# Nanobody mutations against a DUF1476 domain-containing protein

Target, a DUF1476 domain-containing protein from Pseudomonadota: MGRLFEDRERAEELLFARSEEARFLAHCNALRKLAAYAGERRGLDMQATETYAETLISLSVEGHRDAELLEQVRADIAARNDTIDASEMTAVFGRCLASAAEEMRATR

Starting nanobody, numbered sequentially along the chain: QVQLVESGGGLVRTGGSLRLSCAASGSPFRILLWKWYRQAPGLQREWIATIFLPGLPRYASSVEGRFTGSRENEETVYLYLNNLEPEDTAVYYCEVFVLRGWRSYWGQGTQVTVSS

The two are predicted to dock like this:
């Protein structure tokens, strides 16, 4: 709980210091990492994982909130008889946000 | 694979206008953002505009107010160049950043020449 808040807060601080472009790309990259996490748990191959990432990002661009996307990801994992609770899913996404923000900083 | 084609360049007099286009084609993909750059002879490539899905276009100060970028559809963007000056003479390039493969693609450029 505190770790997720710190990861999200840190990601927002790094992105705030950057352009709108960098914030948008970092958020898309975080969703791409989330899809990779879920893809591994669901047994998806590389192509299916990329398609899943495209779906999550399209929903986000269409206005769906992160919380809605996380619940969809949890449901998709559960459909494969694998379980992740809401707080763990949120923690995973917090790490995705932090990692994506750091990658944007490193690539400049 | 993604292919980019810039077009619309040409020779125009000072004060004139041109519309550049950047058309992406190839396999299915989602484009996350579009950028315009230009490169005059002997100079480094200069960023001039960014167009991306959720935000308003952004422009370099050197062209703001004169150049306007717009997205026609998911595969095509335009850059309207108004009140052109000889200093705007350059090859204009489009870059797209695509989700699939997390990478950029570049076009070959289109020449804009502004005469006195």
């Amino acid at each position: 709980m505190g770790r997720l808040f710190e990861d999200r807060e840190r990601a927002e601080e790094l992105l705030f210091a950057r352009s709108e472009e960098a914030r948008f790309l970092a958020h898309c990259n975080a969703l791409r990492k989330l899809a990779a996490y879920a893809g591994e748990r669901r047994g998806l191959d590389m192509q299916a994982t990329e398609t899943y990432a495209e779906t999550l990002i399209s929903l986000s661009v269409e206005g769906h909130r992160d919380a809605e996307l996380l619940e969809q990801v949890r449901a998709d994992i559960a459909a494969r008889n694998d379980t992740i609770d809401a707080s763990e899913m949120t923690a995973v996404f917090g790490r995705c946000l932090a990692s994506a923000a750091e990658e944007m900083r490193a690539t400049r | 694979q993604v292919q980019l084609v810039e077009s619309g360049g040409g020779l125009v007099r000072t004060g004139g206008s041109l519309r550049l286009s950047c058309a992406a084609s190839g396999s299915p993909f989602r484009i996350l953002l579009w950028k315009w750059y230009r490169q005059a002879p002997g100079l480094q490539r200069e960023w001039i505009a960014t167009i991306f899905l959720p935000g308003l276009p952004r422009y370099a100060s050197s062209v703001e107010g004169r150049f306007t970028g717009s997205r026609e559809n998911e595969e095509t963007v335009y850059l309207y160049l108004n009140n052109l000056e000889p200093e705007d003479t350059a090859v204009y390039y489009c870059e797209v950043f695509v989700l699939r493969g997390w990478r950029s693609y570049w076009g070959q450029g289109t020449q804009v020449t502004v005469s006195s």

All structures and binding outcomes here are computed predictions, not measurements.

## Trial 1: Phe97Pro

In the starting nanobody, the first template, CDR3 residue Phe97 packs against target Leu25. Changing it to proline makes the predicted hold on the target much looser, and the template stays. No reliable pose emerges. Proline probably both removes a hydrophobic contact and distorts the base of CDR3.

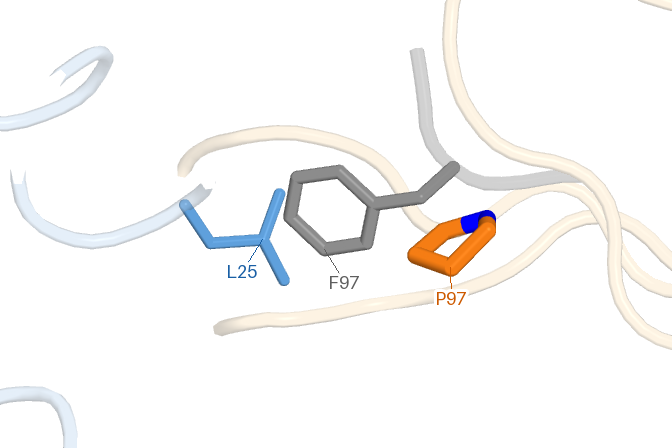
Phe97Pro near target Leu25, overlaid on the template's pose, with the old side chain gray, the new one orange and target residues blue. These views use one predicted model apiece and draw its polar contacts as dashes; some don't hold up in repeat predictions, and the text doesn't count them.

## Trial 2: Leu33Val, Arg58Ser, Arg100Phe, Trp102Ala

Leu33 (CDR1) contacts target Glu21 and Leu25, and Arg58 (CDR2) forms a salt bridge with target Glu20. In CDR3, Arg100 grazes target Glu50, while Trp102 covers target Leu25, Cys28, Asn29 and Arg32. Introduced together, these mutations are a large setback for predicted binding and are dropped. The pose is uncertain. Shrinking two side chains around target Leu25 may be costly, but no mutation is isolated.

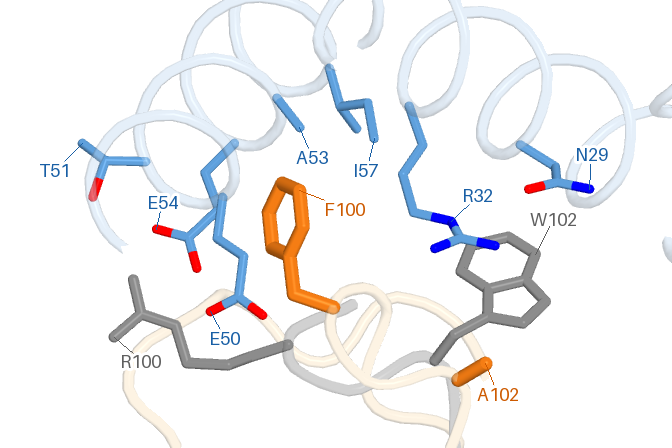
Trp102Ala and Arg100Phe near target Asn29, Arg32, Glu50 and Glu54, overlaid on the template's pose.

## Trial 3: Leu56Tyr

Leu56, in CDR2, has no persistent contact with the target. In summary, Leu56Tyr is a predicted improvement and becomes the template. The tyrosine has no persistent contact either, so the contacts do not explain the gain.

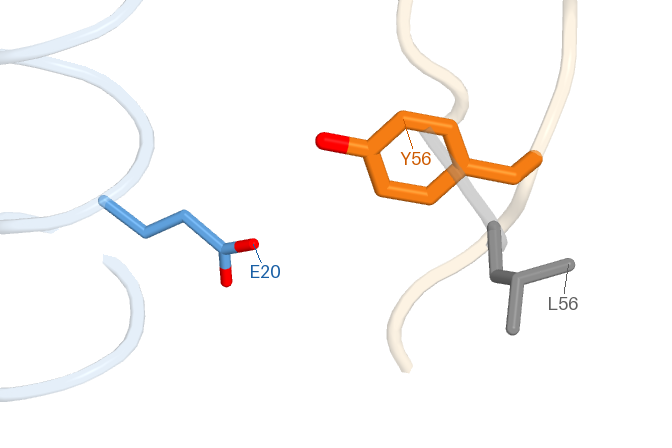
Leu56Tyr near target Glu20, with the old binder overlaid on the new pose.

## Trial 4: Phe29Ser, Trp102Phe

Phe29 (CDR1) only brushes target Glu54, and Trp102 lies across target Leu25, Cys28, Asn29 and Arg32. With both changes, the modelled hold is tighter, and the pair is carried forward. Ser29 remains marginal, and Phe102 keeps the same partners. A smaller ring evidently suffices there, and serine may suit the acidic surroundings of position 29, but the credit cannot be divided.

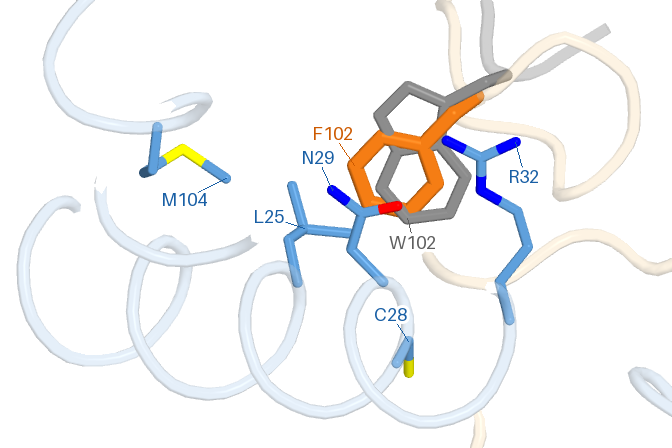
Trp102Phe with target Leu25, Cys28, Asn29 and Arg32.

## Trial 5: Ser29Gln, Lys35Tyr, Thr50Ser, Phe52Tyr

Ser29 grazes target Glu54. Lys35 (CDR1) forms a salt bridge with target Glu21, which Thr50 (CDR2) just reaches, and Phe52 (CDR2) contacts target Glu20, Glu21 and Phe24. In this binder, the combination is a major setback for predicted binding and is discarded.

Gln29 has no lasting contact, Tyr35 packs against target Glu21 without pairing charges, and Tyr52 loses target Glu20. Ser50 gains a hydrogen bond to target Glu21 and Arg58 a salt bridge. These may be poor substitutes for the lysine's charge, although its loss is not tested alone.

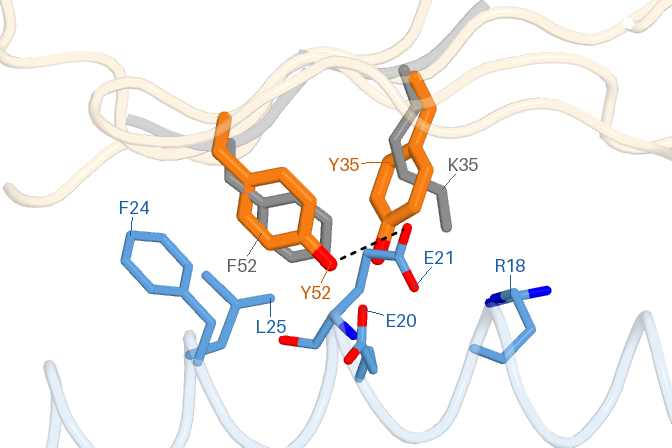
Phe52Tyr and Lys35Tyr with target Glu20, Glu21, Phe24 and Leu25.

## Trial 6: Arg58Tyr

Arg58 pairs with target Glu20. Overall, Arg58Tyr is a predicted setback, and the template is unchanged. The ring rests against target Phe16, Ala17 and Glu20, replacing the salt bridge with packing. Its bulk may fit this edge of the site poorly.

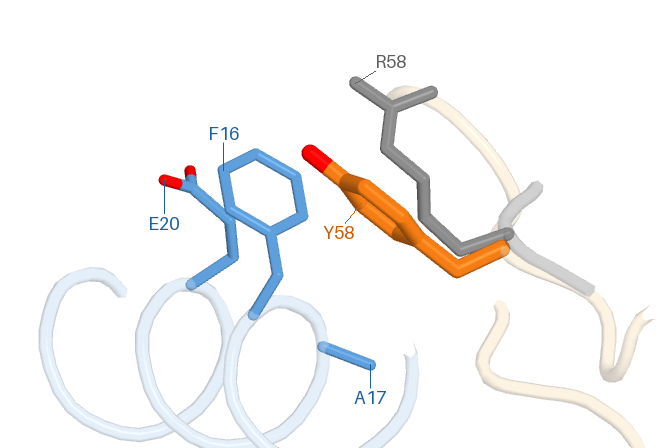
Arg58Tyr with target Phe16, Ala17 and Glu20.

## Trial 7: Pro28His, Arg30Leu, Phe52Ala, Leu99Ala

In CDR1, Pro28 has no regular partner, while Arg30 contacts target Glu54 and hydrogen-bonds to target Ser58. Phe52 touches target Glu20, Glu21 and Phe24, and Leu99 (CDR3) touches target Arg32, Ala53, Glu54 and Ile57. The changes tighten the predicted hold and give a new template.

Leu30 packs against target Glu54 and Ile57, and its backbone hydrogen-bonds to that glutamate. The Ala99 backbone bonds to target Arg32, and Arg100 gains a salt bridge with target Glu54. His28 is marginal and Ala52 loses contact, but Leu32 and Leu33 now reach target Phe24. The smaller side chains may let the loops settle closer, though no single mutation can be credited.

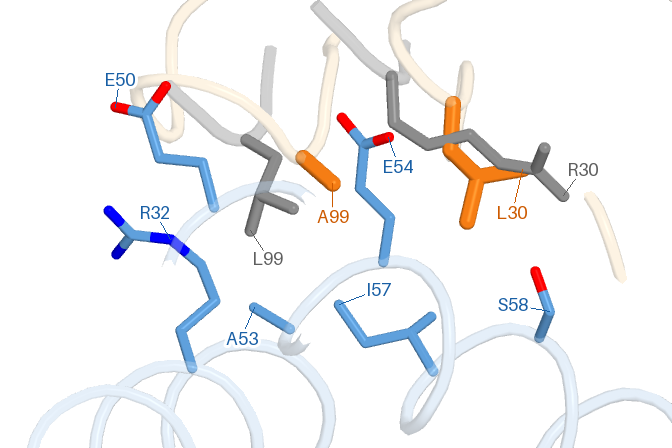
Leu99Ala and Arg30Leu with target Arg32, Glu54, Ile57 and Ser58.

## Trial 8: Ser29Ala, Leu32Asp, Thr50Ile, Leu53Ile

Ser29 now hydrogen-bonds to target Glu54, and Leu32 (CDR1) sits against target Phe24, Leu25 and Cys28. Thr50 skims target Glu21, and Leu53 (CDR2) contacts target Val61. Introduced into the template, the set greatly weakens predicted binding and is not kept. No dependable pose is found. A carboxylate in the hydrophobic patch is a plausible cause, as is losing the serine hydroxyl.

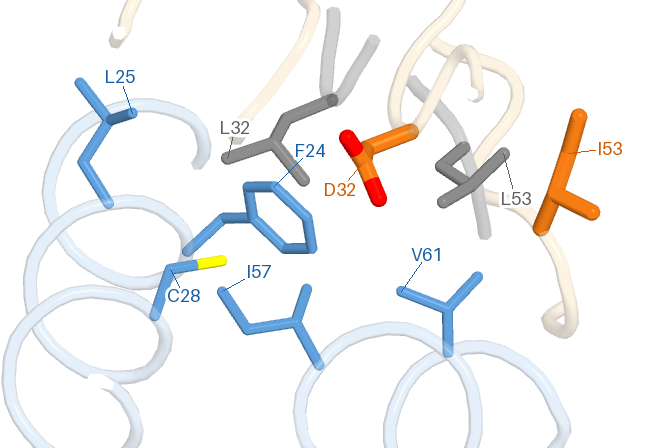
Leu32Asp and Leu53Ile with target Phe24, Leu25, Cys28 and Val61.

## Trial 9: Leu33Arg, Phe97Ile

Leu33 contacts target Glu21, Phe24 and Leu25, and Phe97 shares that leucine. The predicted result is a large setback, so the template stands. Ile97 still reaches target Leu25, but Arg33 retains only target Phe24. The backbone hydrogen bonds of Leu30 and Ala99 also disappear, suggesting that disturbing the hydrophobic center shifts both loops.

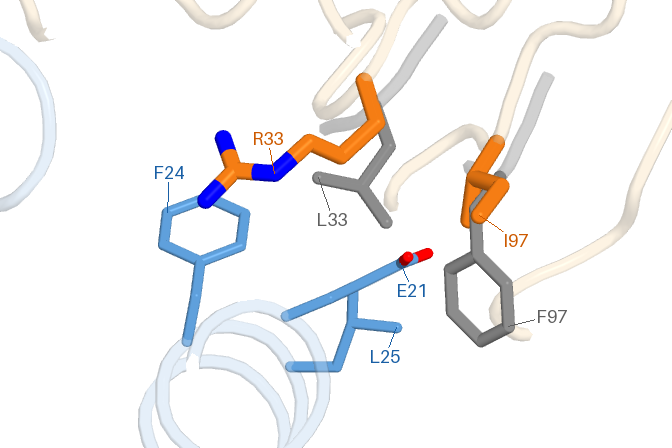
Leu33Arg and Phe97Ile with target Glu21, Phe24 and Leu25.

## Trial 10: Ser29Lys, Leu32Phe, Arg58Lys, Gly101Asp

Ser29 bonds to target Glu54, Leu32 contacts target Phe24, Leu25 and Cys28, and Arg58 pairs with target Glu20. Gly101 (CDR3) lightly touches target Arg32 and Glu50. After these changes, the computed hold is far looser, and they are dropped. Without a reliable pose, the cause is unclear. Phe32 may crowd the patch, or Asp101 may repel target Glu50.

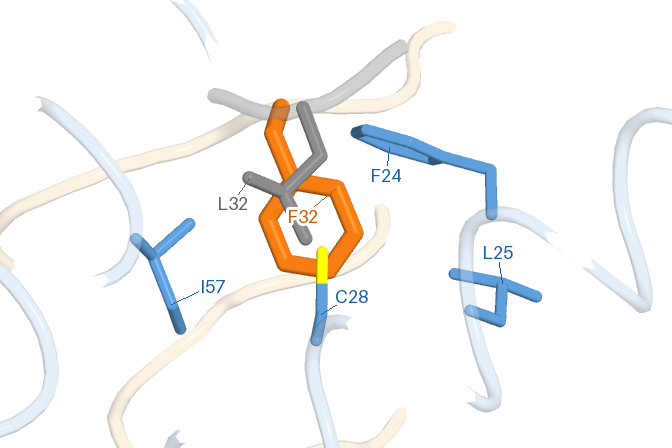
Leu32Phe with target Phe24, Leu25, Cys28 and Ile57.

## Trial 11: Ser29Asp, Leu30Pro, Ala99Leu, Gly101Glu

Ser29 and the Leu30 backbone bond to target Glu54, and Leu30 also contacts target Ile57. The Ala99 backbone bonds to target Arg32, which Gly101 grazes along with target Glu50. In this template, the mutations are a severe setback for predicted binding and are discarded.

Leu99 regains packing against target Arg32, Glu54 and Ile57, but all these hydrogen bonds are lost, and neither new carboxylate finds a stable partner. Proline has no backbone NH to donate, and the target's glutamates probably repel the added negative charges.

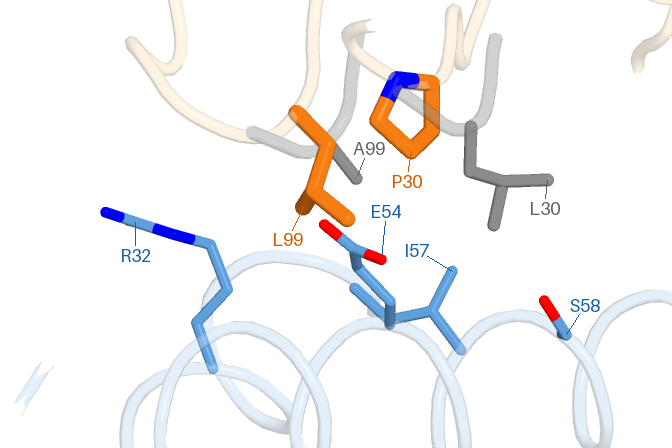
Ala99Leu and Leu30Pro with target Arg32, Glu54, Ile57 and Ser58.

## Trial 12: Ser29Tyr, Leu30Ile, Phe97Met, Ala99Gly

Ser29 and Leu30 engage target Glu54, and Leu30 also meets target Ile57. Phe97 contacts target Leu25, and Ala99 bonds to target Arg32. Taken together, the mutations are a large predicted setback, leaving the template in place.

Tyr29 trades its hydrogen bond for contact with target Glu50, and Ile30 keeps its backbone bond but loses its packing. Met97 still touches target Leu25. Gly99 hardly reaches target Arg32, and Arg100 loses its salt bridge to target Glu54, perhaps because glycine makes CDR3 more flexible.

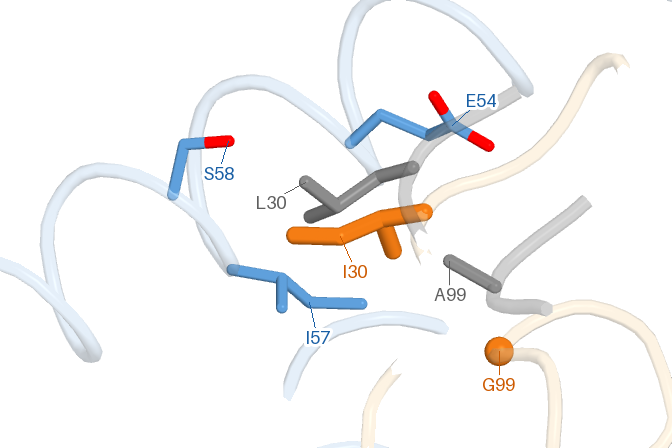
Leu30Ile and Ala99Gly with target Glu54, Ile57 and Ser58.

## Trial 13: Phe102Leu

Phe102 spans target Leu25, Asn29 and Arg32. Changing it to leucine leaves the predicted hold much looser, and phenylalanine stays. Leu102 reaches only target Asn29, and Leu30 loses target Glu54 and Ile57. Since tryptophan also spans this patch, a broad aromatic face probably helps seat the binder.

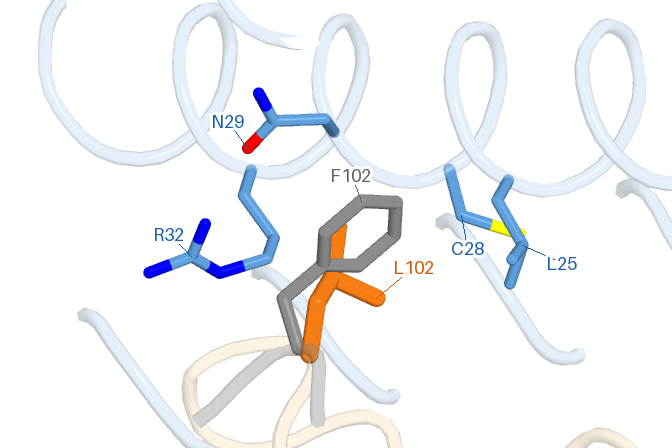
Phe102Leu with target Leu25, Cys28, Asn29 and Arg32.

## Trial 14: Arg58Asp

The template's Arg58 still pairs with target Glu20. Introduced here, Arg58Asp is roughly neutral for predicted binding and is not adopted. Asp58 makes no lasting contact. Tolerance of a charge reversal suggests that this salt bridge contributes little.

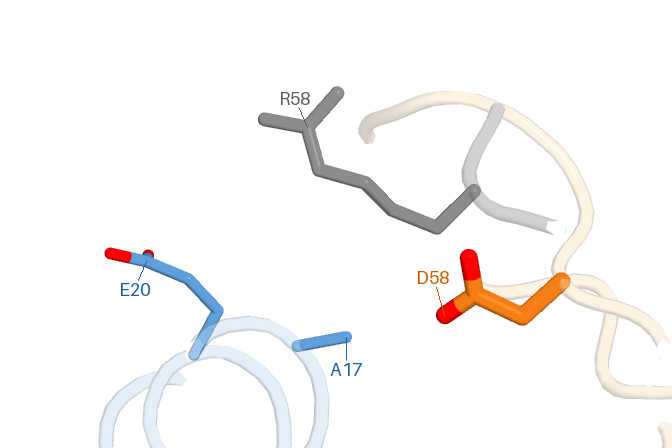
Arg58Asp near target Ala17 and Glu20.

## Trial 15: Arg58Val

Valine replaces the same arginine, the partner of target Glu20. In summary, Arg58Val is predicted to be about neutral, and arginine is retained. Val58 contacts target Ala17, while binder Tyr59 and Glu64 gain polar contacts with target Arg10. The earlier tyrosine setback may therefore reflect bulk more than lost charge, although it arose in a different template.

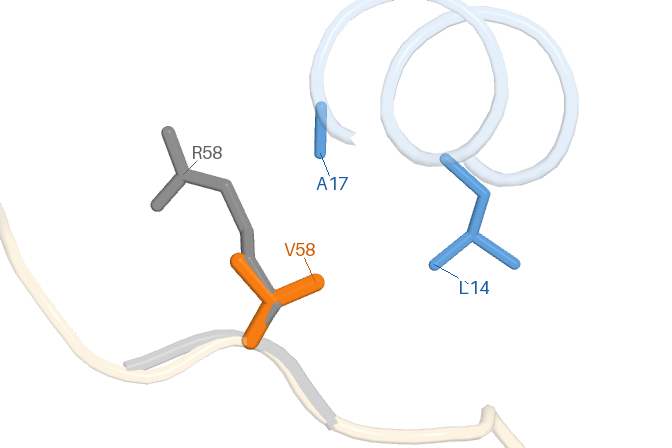
Arg58Val near target Leu14 and Ala17, with the old binder overlaid on the new pose.

## Trial 16: His28Asn, Pro54Asn, Pro57Leu, Arg103Lys

His28 grazes target Glu54, and Pro54 (CDR2) contacts target Phe24. Pro57 (CDR2) and Arg103 (CDR3) have no regular partners. With these changes, the modelled hold is tighter, and the variant becomes the template.

The replaced positions gain no partners, but Tyr56 now hydrogen-bonds to the backbone of target Ala17 and contacts target Glu20. Ala52 reaches target Phe24, which Leu32 loses. Removing the prolines may let CDR2 settle against the helix, though their effect is not isolated.

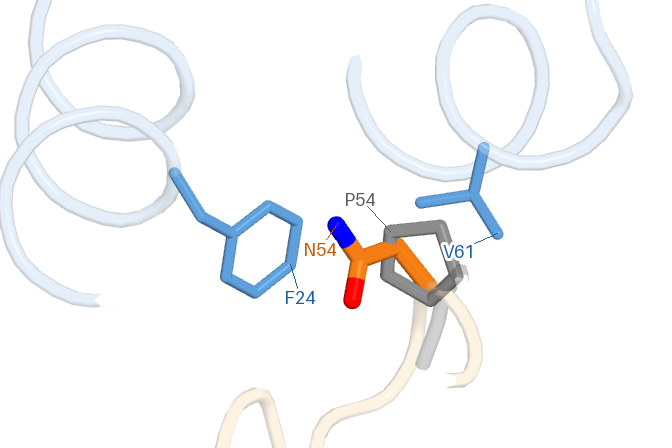
Pro54Asn with target Phe24 and Val61.

## What the target favors

The best design carries the mutations of trials 3, 4, 7 and 16. It has a confidently modelled interface and is predicted to bind far better than the starting nanobody.

Best design: QVQLVESGGGLVRTGGSLRLSCAASGSNSLILLWKWYRQAPGLQREWIATIALNGYLRYASSVEGRFTGSRENEETVYLYLNNLEPEDTAVYYCEVFVARGFKSYWGQGTQVTVSS

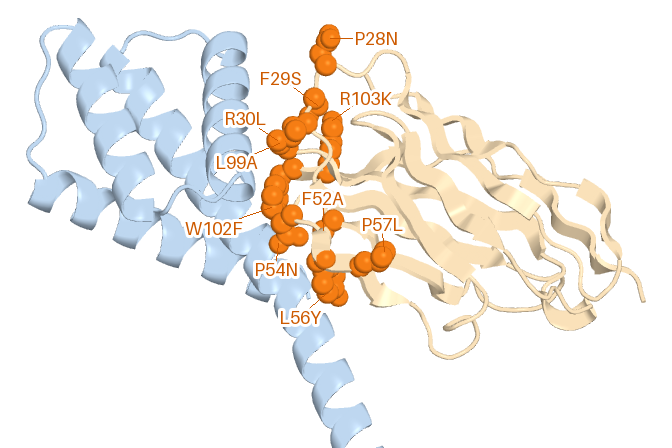
The final complex, with the target pale blue, the binder pale orange and side chains that differ from the start as orange spheres.

The predictions favor hydrophobic coverage of target Phe24, Leu25 and Cys28, supplied by binder Leu32, Leu33 and Phe97, with Leu53 extending to target Val61. An aromatic ring at binder position 102, spanning target Leu25, Asn29 and Arg32, has direct support from a single mutation.

Around this center, the favored designs match the target's glutamates with positive charges and hydrogen-bond donors: Lys35 for target Glu21, Arg100 for target Glu50 and Glu54, and Ser29 and the Leu30 backbone for target Glu54. Leu30 also covers target Ile57, while the small Ala99 offers its backbone to target Arg32. Tyr56 lies along target Ala17, Glu20 and Glu21. Binder position 58 accepts arginine, aspartate or valine.

The predictions disfavor binder Pro97, Leu102 and Tyr58, each tested alone. Evidence from combined mutations, which is less certain, also argues against charges at binder positions 32 and 33, acids at 29 and 101, proline at 30 and loss of Lys35.